Mutating a minibinder against an HNH homing endonuclease

The target was an HNH homing endonuclease with this sequence: MHEIYLPIPEFENYEVSNFGNVRSTKRTKPILLKPDVTNHQHTQYARVTLSKEGITYRIAVHRLVAKVFIPNPHNKPHVNHIDNNGINNHVSNLEWCTHVENMQHSAKQGRQDLARKLGCEAASAKCELEMNQRFKIEMGDRFIKSETEGNRRYVTYVCKFCRYTYKTRSDLMPIKRHGICNSCAKEQDIV

The starting minibinder had this sequence: SREEQEEALAELAALAEKQFKRYLDRRFGRRGGGDARRRRASYRIFLKSLPEFMEYARRALSQ

The predicted pose of the binder on its target:
């Protein structure tokens, strides 16, 4: 899925992407906003600060992505992270829910993850699982997914330093830079 | 590019429908079983909202 930006309703000079990146369009060249990641009783959320008419608002990124990219015809009040990773704000990981559905999702996902883990799959799926496990070990919750598009494998991840979500070819990311974008690697003198 | 944007929009529409069908299955049971009448009514509400979103998104990207 290619990254696209759409305007944020009620915040005229801001856009959000289907990857969960937020940018200001107040200037000719858009400026990416660095999200603030808050740990609260084992729950992480990424938030950005937006301004409107001189007033600042601290808003959860996952709500912005869902509001802009996911139809909500039943007007559900909450947004759930399907994988329970609060910094994975990619649109494919978000769904509108009620409080009751959110609690049921967490319990059900635990049972389904166990059942899937015990299942056997083809050899190609085993190889893919091993690669994903390596990325998960090195990046933790900052690993979002890997996927094949054409003859190339891509990894989507959250940068350790700037916390932007990037999609890049897996063969172009050196092992020293797993989970660190090119700009931050240069700033930190990582070869 | 215009082609990458249209591909992303098509993928977003497919994702929204897939997630909504999972919701319908949880709420009303699978097609052919459960409460088929209420399932169809809820799906019609979704079918009205998705084209409106897609039109809005295309307009925003064209500017």
């Amino acid at each position: 899925m290619h990254e696209i930006y759409l305007p944020i309703p009620e915040f005229e000079n801001y856009e959000v992407s289907n990857f969960g990146n937020v940018r200001s369009t107040k200037r000719t060249k858009p400026i990416l906003l660095k999200p603030d990641v808050t740990n609260h009783q084992h729950t992480q959320y990424a938030r950005v600060t937006l301004s409107k008419e001189g007033i600042t608002y601290r808003i959860a990124v996952h709500r912005l992505v869902a509001k802009v990219f996911i139809p909500n015809p039943h007007n559900k009040p909450h947004v759930n992270h399907i994988d329970n990773n609060g910094i994975n704000n990619h649109v494919s990981n978000l769904e509108w829910c009620t409080h009751v559905e959110n609690m049921q999702h967490s319990a059900k996902q635990g049972r389904q993850d166990l059942a899937r883990k015990l299942g056997c799959e083809a050899a190609s799926a085993k190889c893919e699982l091993e690669m994903n496990q390596r990325f998960k070990i090195e990046m933790g919750d900052r690993f979002i997914k890997s996927e094949t598009e054409g003859n190339r494998r891509y990894v989507t991840y959250v940068c350790k330093f700037c916390r932007y979500t990037y999609k890049t070819r897996s063969d172009l990311m050196p092992i020293k830079r797993h989970g660190i974008c090119n700009s931050c690697a240069k700033e930190q003198d990582i070869v | 590019s215009r082609e990458e944007q249209e591909e992303a929009l098509a993928e977003l529409a497919a994702l929204a429908e897939k997630q909504f069908k999972r919701y319908l299955d949880r709420r009303f049971g699978r097609r052919g079983g459960g409460d088929a009448r209420r399932r169809r009514a809820s799906y019609r509400i979704f079918l009205k909202s998705l084209p409106e979103f897609m039109e809005y998104a295309r307009r925003a990207l064209s500017q």

All structures and binding outcomes described here were predicted by computation, and none was measured.

Trial 1. As a result of L15I, Q19E, R26N and L61I, predicted affinity fell far below that of the starting design, which served as the first reference. The binder's L15 had rested against the target's V91 and S92, and its L61 against the target's I4 and L6. Binder Q19 had hydrogen-bonded to the backbone of target L94, while binder R26 only grazed target E95. The variant could not be placed reliably, so the loss could not be traced to one mutation.

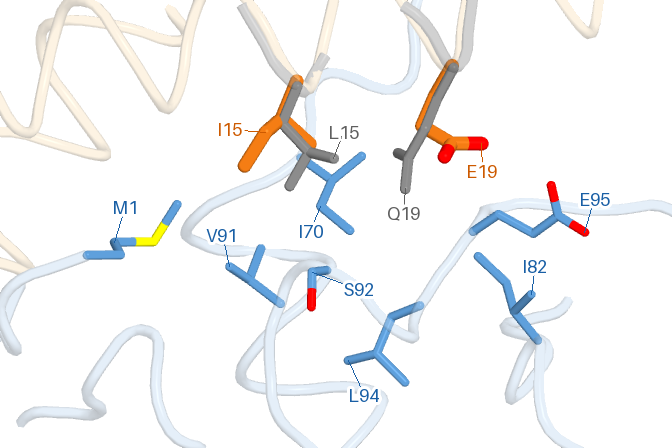
Q19E and L15I overlaid on the reference near target V91, S92 and L94, with old side chains gray, new ones orange and target residues blue. In every panel, a dashed line is a polar contact in that particular model; the discussion ignores those that don't recur across predictions.

Trial 2. Owing to E7R, L15I, Q19R and R38E, the modeled complex weakened greatly. Binder E7 had only brushed target H2, and binder R38 had no lasting partner. No dependable binding arrangement emerged, but the more engaged positions 15 and 19, both also changed in trial 1, seemed the likelier causes.

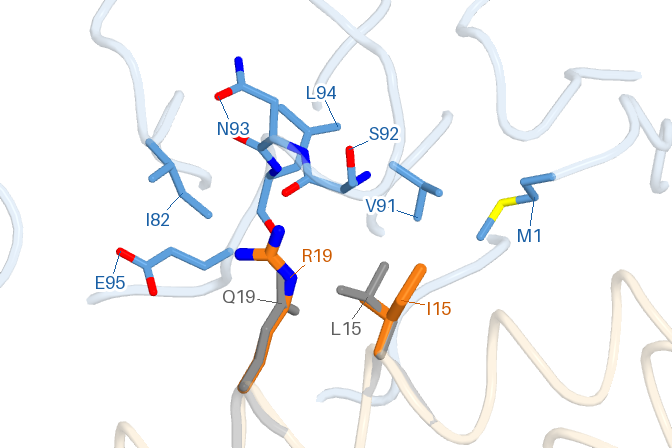
Q19R and L15I overlaid on the reference near target V91, S92, N93 and L94.

Trial 3. Modeling suggested that, upon E7L and L12R, the binder lost much of its affinity. L12, in the binder's first helix, had nestled among the target's M1, F69 and V91. Burying a charged arginine in that hydrophobic patch would probably be costly, although the variant's placement was too uncertain to confirm this and E7L was not tested separately.

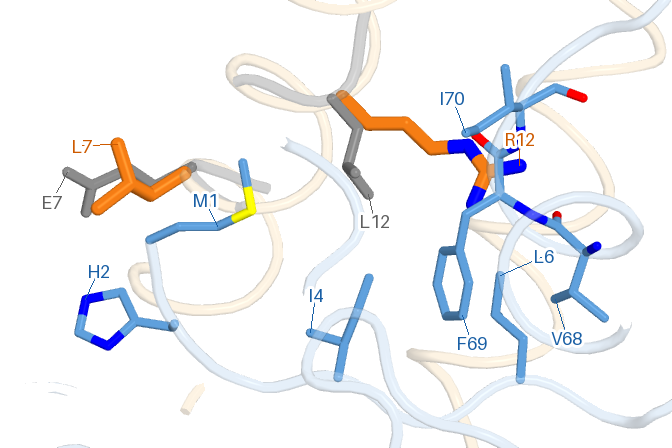
L12R and E7L overlaid on the reference near target M1, H2, I4 and F69.

Trial 4. Our model estimated that Q5D, A16Q, Y23S and I45M boosted binding. Binder A16 had touched target P71; glutamine also reached target I70 and hydrogen-bonded to the backbone of F69. In the binder's second helix, M45 settled against the target's P73 and H74, which isoleucine had only skimmed. Binder D5 stayed marginal, S23 gave up the tyrosine's packing against target H74 and K76, and binder Q19 lost its bond to target L94. Longer reach at positions 16 and 45 plausibly outweighed the losses. All four mutations entered the new reference.

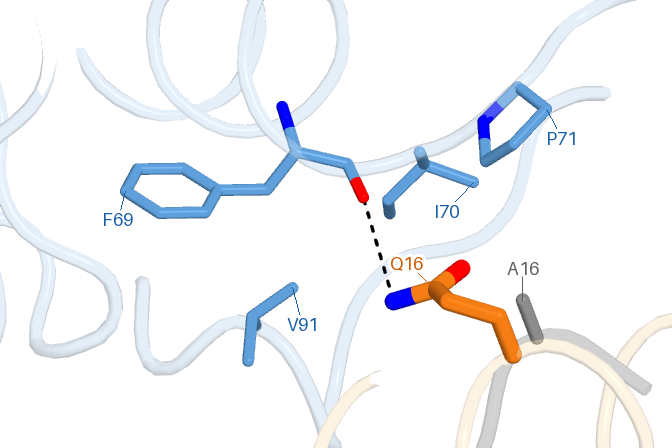
A16Q beside target F69, I70, P71 and V91.

Trial 5. M45Q, L50K, A57M and L61V made predicted binding much weaker. Binder Q45 added hydrogen bonds to the target's H74 and P73 backbone, and binder M57 reached target F69. However, L50K removed a light touch on target P71, and L61V lost target I4. Shortening the side chain at 61 may have hurt, but these mixed changes did not explain so large a drop.

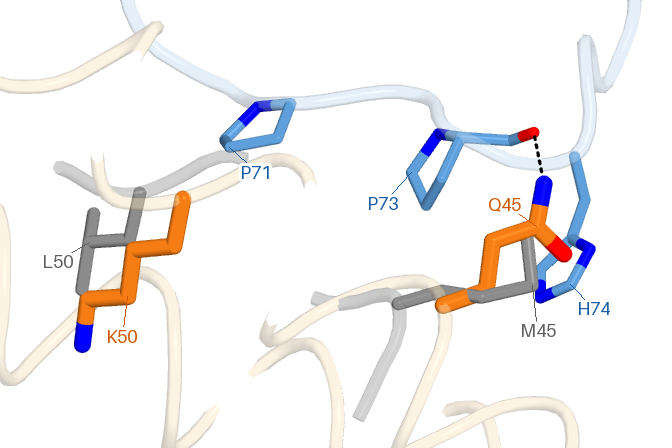
M45Q and L50K with target P71, P73 and H74.

Trial 6. As a result of L12I and L61Y, predicted affinity was reduced. Binder I12 kept the target's F69 and V91 and added M1, I4 and N18. Binder Y61 stayed on target L6 but traded I4 for Y5, forming a hydrogen bond to its backbone. The contacts gave no clear reason for the decline, a reminder that touching more residues need not mean fitting better.

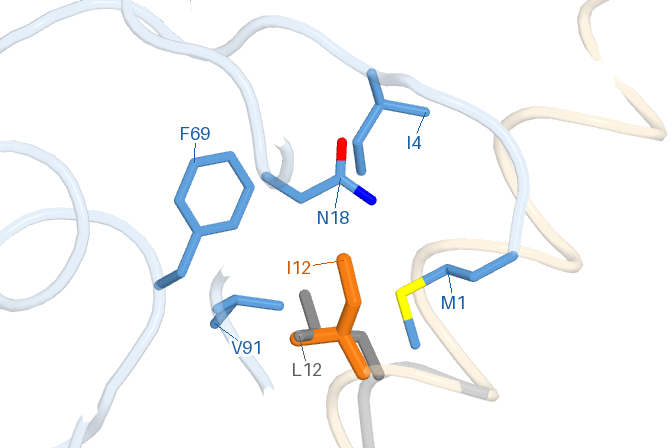
L12I among target M1, I4, N18, F69 and V91.

Trial 7. Owing to Q19E and M45Y, the computed complex weakened sharply. In the reference, binder Q19 hydrogen-bonded to the backbone of target S92, and binder M45 lay against target P73 and H74. The variant had no trustworthy placement. Glutamate cannot donate a hydrogen bond to a backbone carbonyl, which could account for both this result and trial 1, though the bulky tyrosine may also have contributed.

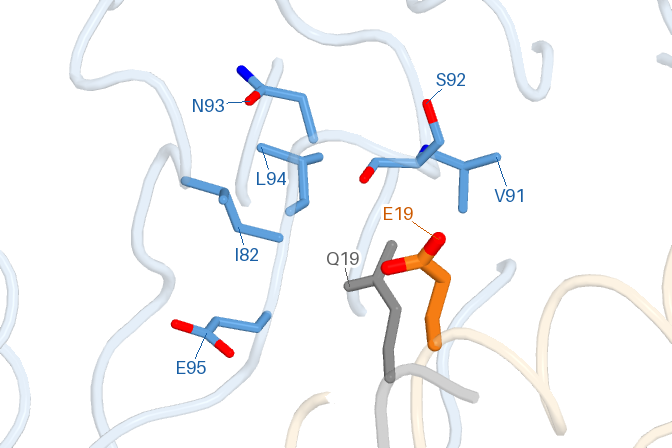
Q19E near target V91, S92, L94 and E95.

Trial 8. Modeling suggested that, upon A10L and Q19K, the binder gained affinity. Lysine replaced the glutamine's bond to target S92 with bonds to the backbones of V91 and L94, and binder Y56 gained one to the backbone of target P7. Position 10 had no persistent contact before or after. An amino group donating to backbone carbonyls was thus the likelier explanation, although an indirect effect of A10L remained possible. Both mutations were carried into the reference.

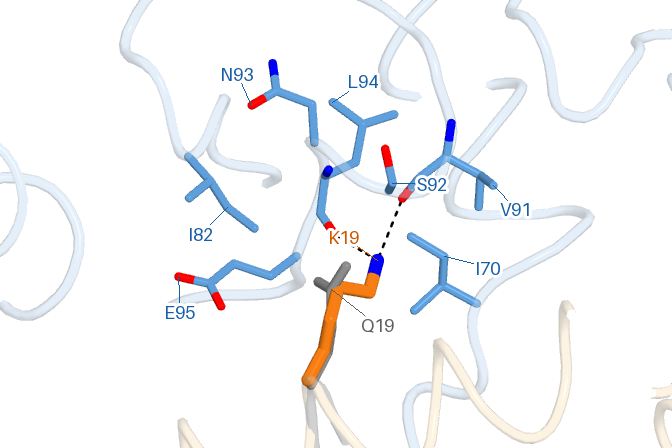
Q19K near target V91, S92, N93 and L94.

Trial 9. Our model estimated that A8F and L61Y greatly diminished binding. The binder's small A8 had sat against target H2, where a phenyl ring may not have had room. No reliable complex was available to check this, and L61Y had already appeared in an unfavorable pair in trial 6.

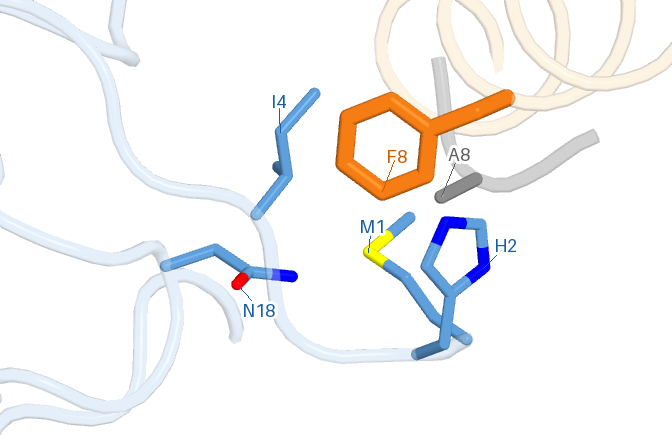
A8F near target M1, H2, I4 and N18.

Trial 10. M45R and Y56R made predicted binding stronger. Binder R45 preserved the packing against target P73 and H74 and added a hydrogen bond to the P73 backbone. Binder R56 left the tyrosine's partner, target P7, and bonded to the backbone of V68. Arginine probably suited these second-helix sites because it carries hydrogen-bond donors at the end of a long, flexible stem. This variant became the reference.

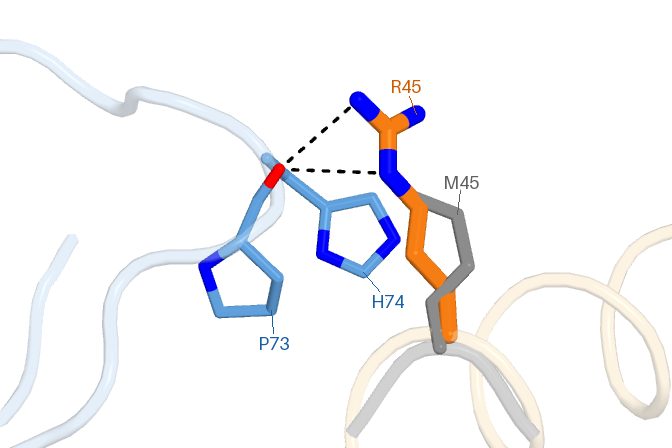
M45R beside target P73 and H74.

Trial 11. As a result of E11I and F20M, the binder lost predicted affinity. Its I11 retained target M1 and extended to A122 and K126, while its M20 still met target H74. However, the hydrogen bond from binder S42 to that histidine disappeared. The ring of binder F20 may have helped hold the histidine in position.

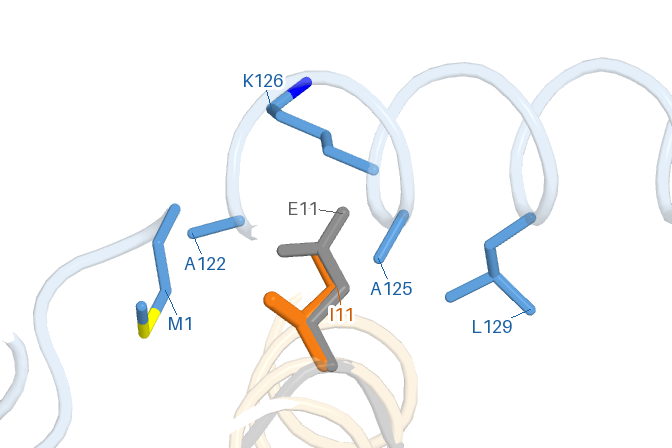
E11I near target M1, A122 and K126, with the reference binder overlaid on the variant's pose.

Trial 12. Owing to K19I and F20G, the modeled complex became far weaker. Isoleucine, lacking a side-chain donor, lost the lysine's bonds to target V91 and L94 and only skimmed that surface. Glycine gave up the contact with target H74 and may also have loosened the binder's first helix.

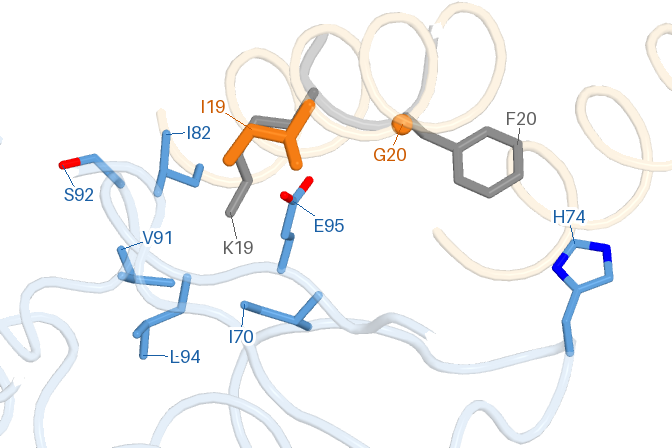
K19I and F20G with target H74, V91, S92 and L94.

Trial 13. Modeling suggested that, upon L15H, F46M, F53Y and A60L, affinity dropped steeply. Binder H15 lost the leucine's hold on target M1, V91 and S92, and binder L60 lost the alanine's contact with target P7. Binder M46 kept target P71 and P73, while binder Y53 left P71, reached target L6 and bonded to the F69 backbone. Lost nonpolar packing probably outweighed the new bond.

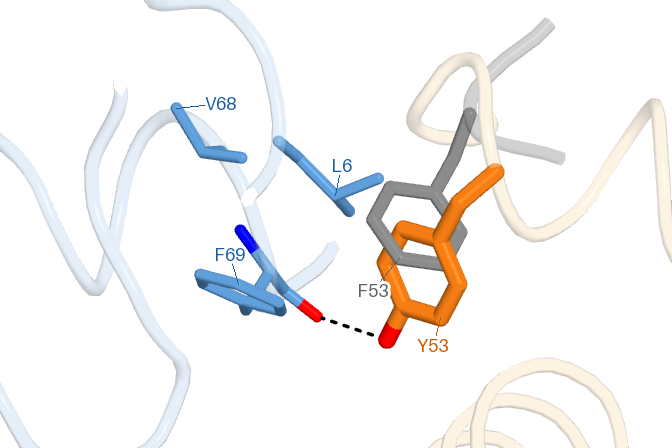
F53Y near target L6, V68 and F69, with the reference binder overlaid on the variant's pose.

Trial 14. Our model estimated that E11L and K19L severely diminished binding. Binder E11 had leaned on target M1, and binder K19 had bonded to target V91 and L94. The new contacts could not be established, but leucine, like isoleucine in trial 12, had no way to replace the lysine's hydrogen bonds.

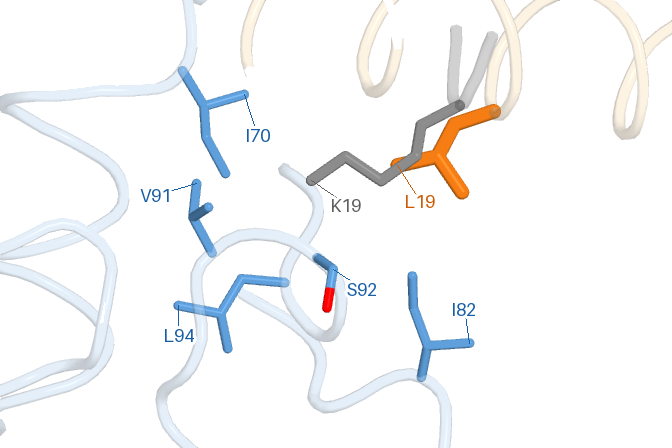
K19L overlaid on the reference near target V91, S92 and L94.

Trial 15. E11Q and R45K made little difference to predicted binding. Binder Q11 still rested on target M1, and binder K45 reproduced the arginine's packing against target P73 and H74, along with its backbone bond. Either long, basic side chain appeared to serve here. The reference was left unchanged.

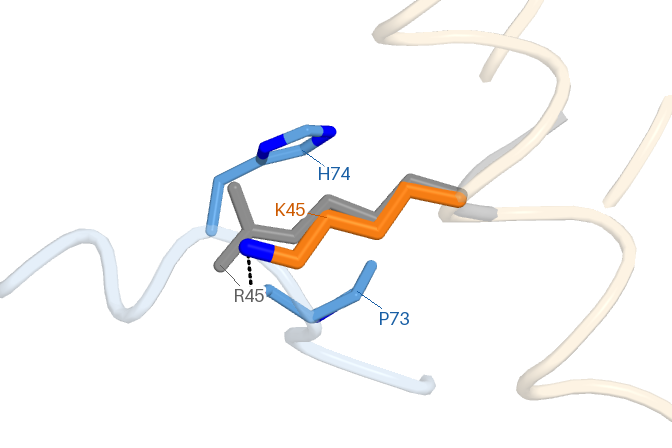
R45K beside target P73 and H74.

Trial 16. As a result of Q16L and L61R, much predicted affinity was lost. Binder L16 lay against target I70, which by then was also the glutamine's only steady partner. Binder R61, however, abandoned the leucine's contact with target L6. Losing that hydrophobic anchor at the end of the second helix was the more visible explanation, though Q16L could not be excluded.

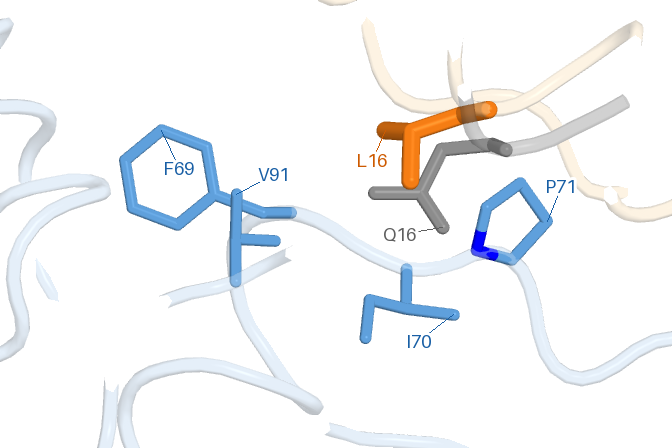
Q16L beside target F69, I70, P71 and V91.

The best design came from trial 10 and carried Q5D, A10L, A16Q, Q19K, Y23S, I45R and Y56R relative to the start. It was predicted to bind far better than the starting design, with a confidently modeled interface.

Its sequence was: SREEDEEALLELAALQEKKFKRSLDRRFGRRGGGDARRRRASYRRFLKSLPEFMERARRALSQ

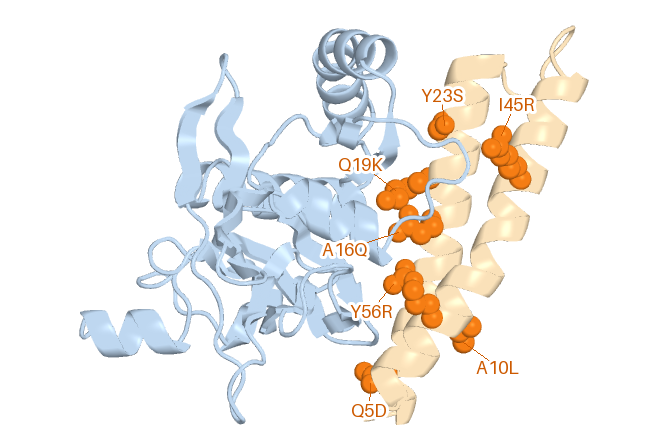
The final complex, with the target pale blue, the binder pale orange and side chains that differ from the start as orange spheres.

Against this target, the predictions favored nonpolar packing combined with long side chains that donate hydrogen bonds to exposed backbone. On the binder's first helix, that meant leucines at 9, 12 and 15 for the target's M1, I4, F69 and V91, glutamine at 16 against target I70, and phenylalanine at 20 against target H74. Lysine was favored at 19, where it reached the backbone of target V91 and L94.

On the second helix, the favored designs had S42 bonding to target H74, arginine or lysine at 45 for target P73, and arginine at 56 for the backbone of target V68. Phenylalanines at 46 and 53 covered the target's F69, P71 and P73, while the binder's A57, A60 and L61 fitted against the target's L6 and P7.

The predictions disfavored variants that replaced binder L12, L15, F20 or L61, enlarged A8, A57 or A60, or put glutamate, isoleucine, leucine or even arginine at 19. Because every trial combined mutations, these preferences for individual positions remain inferences.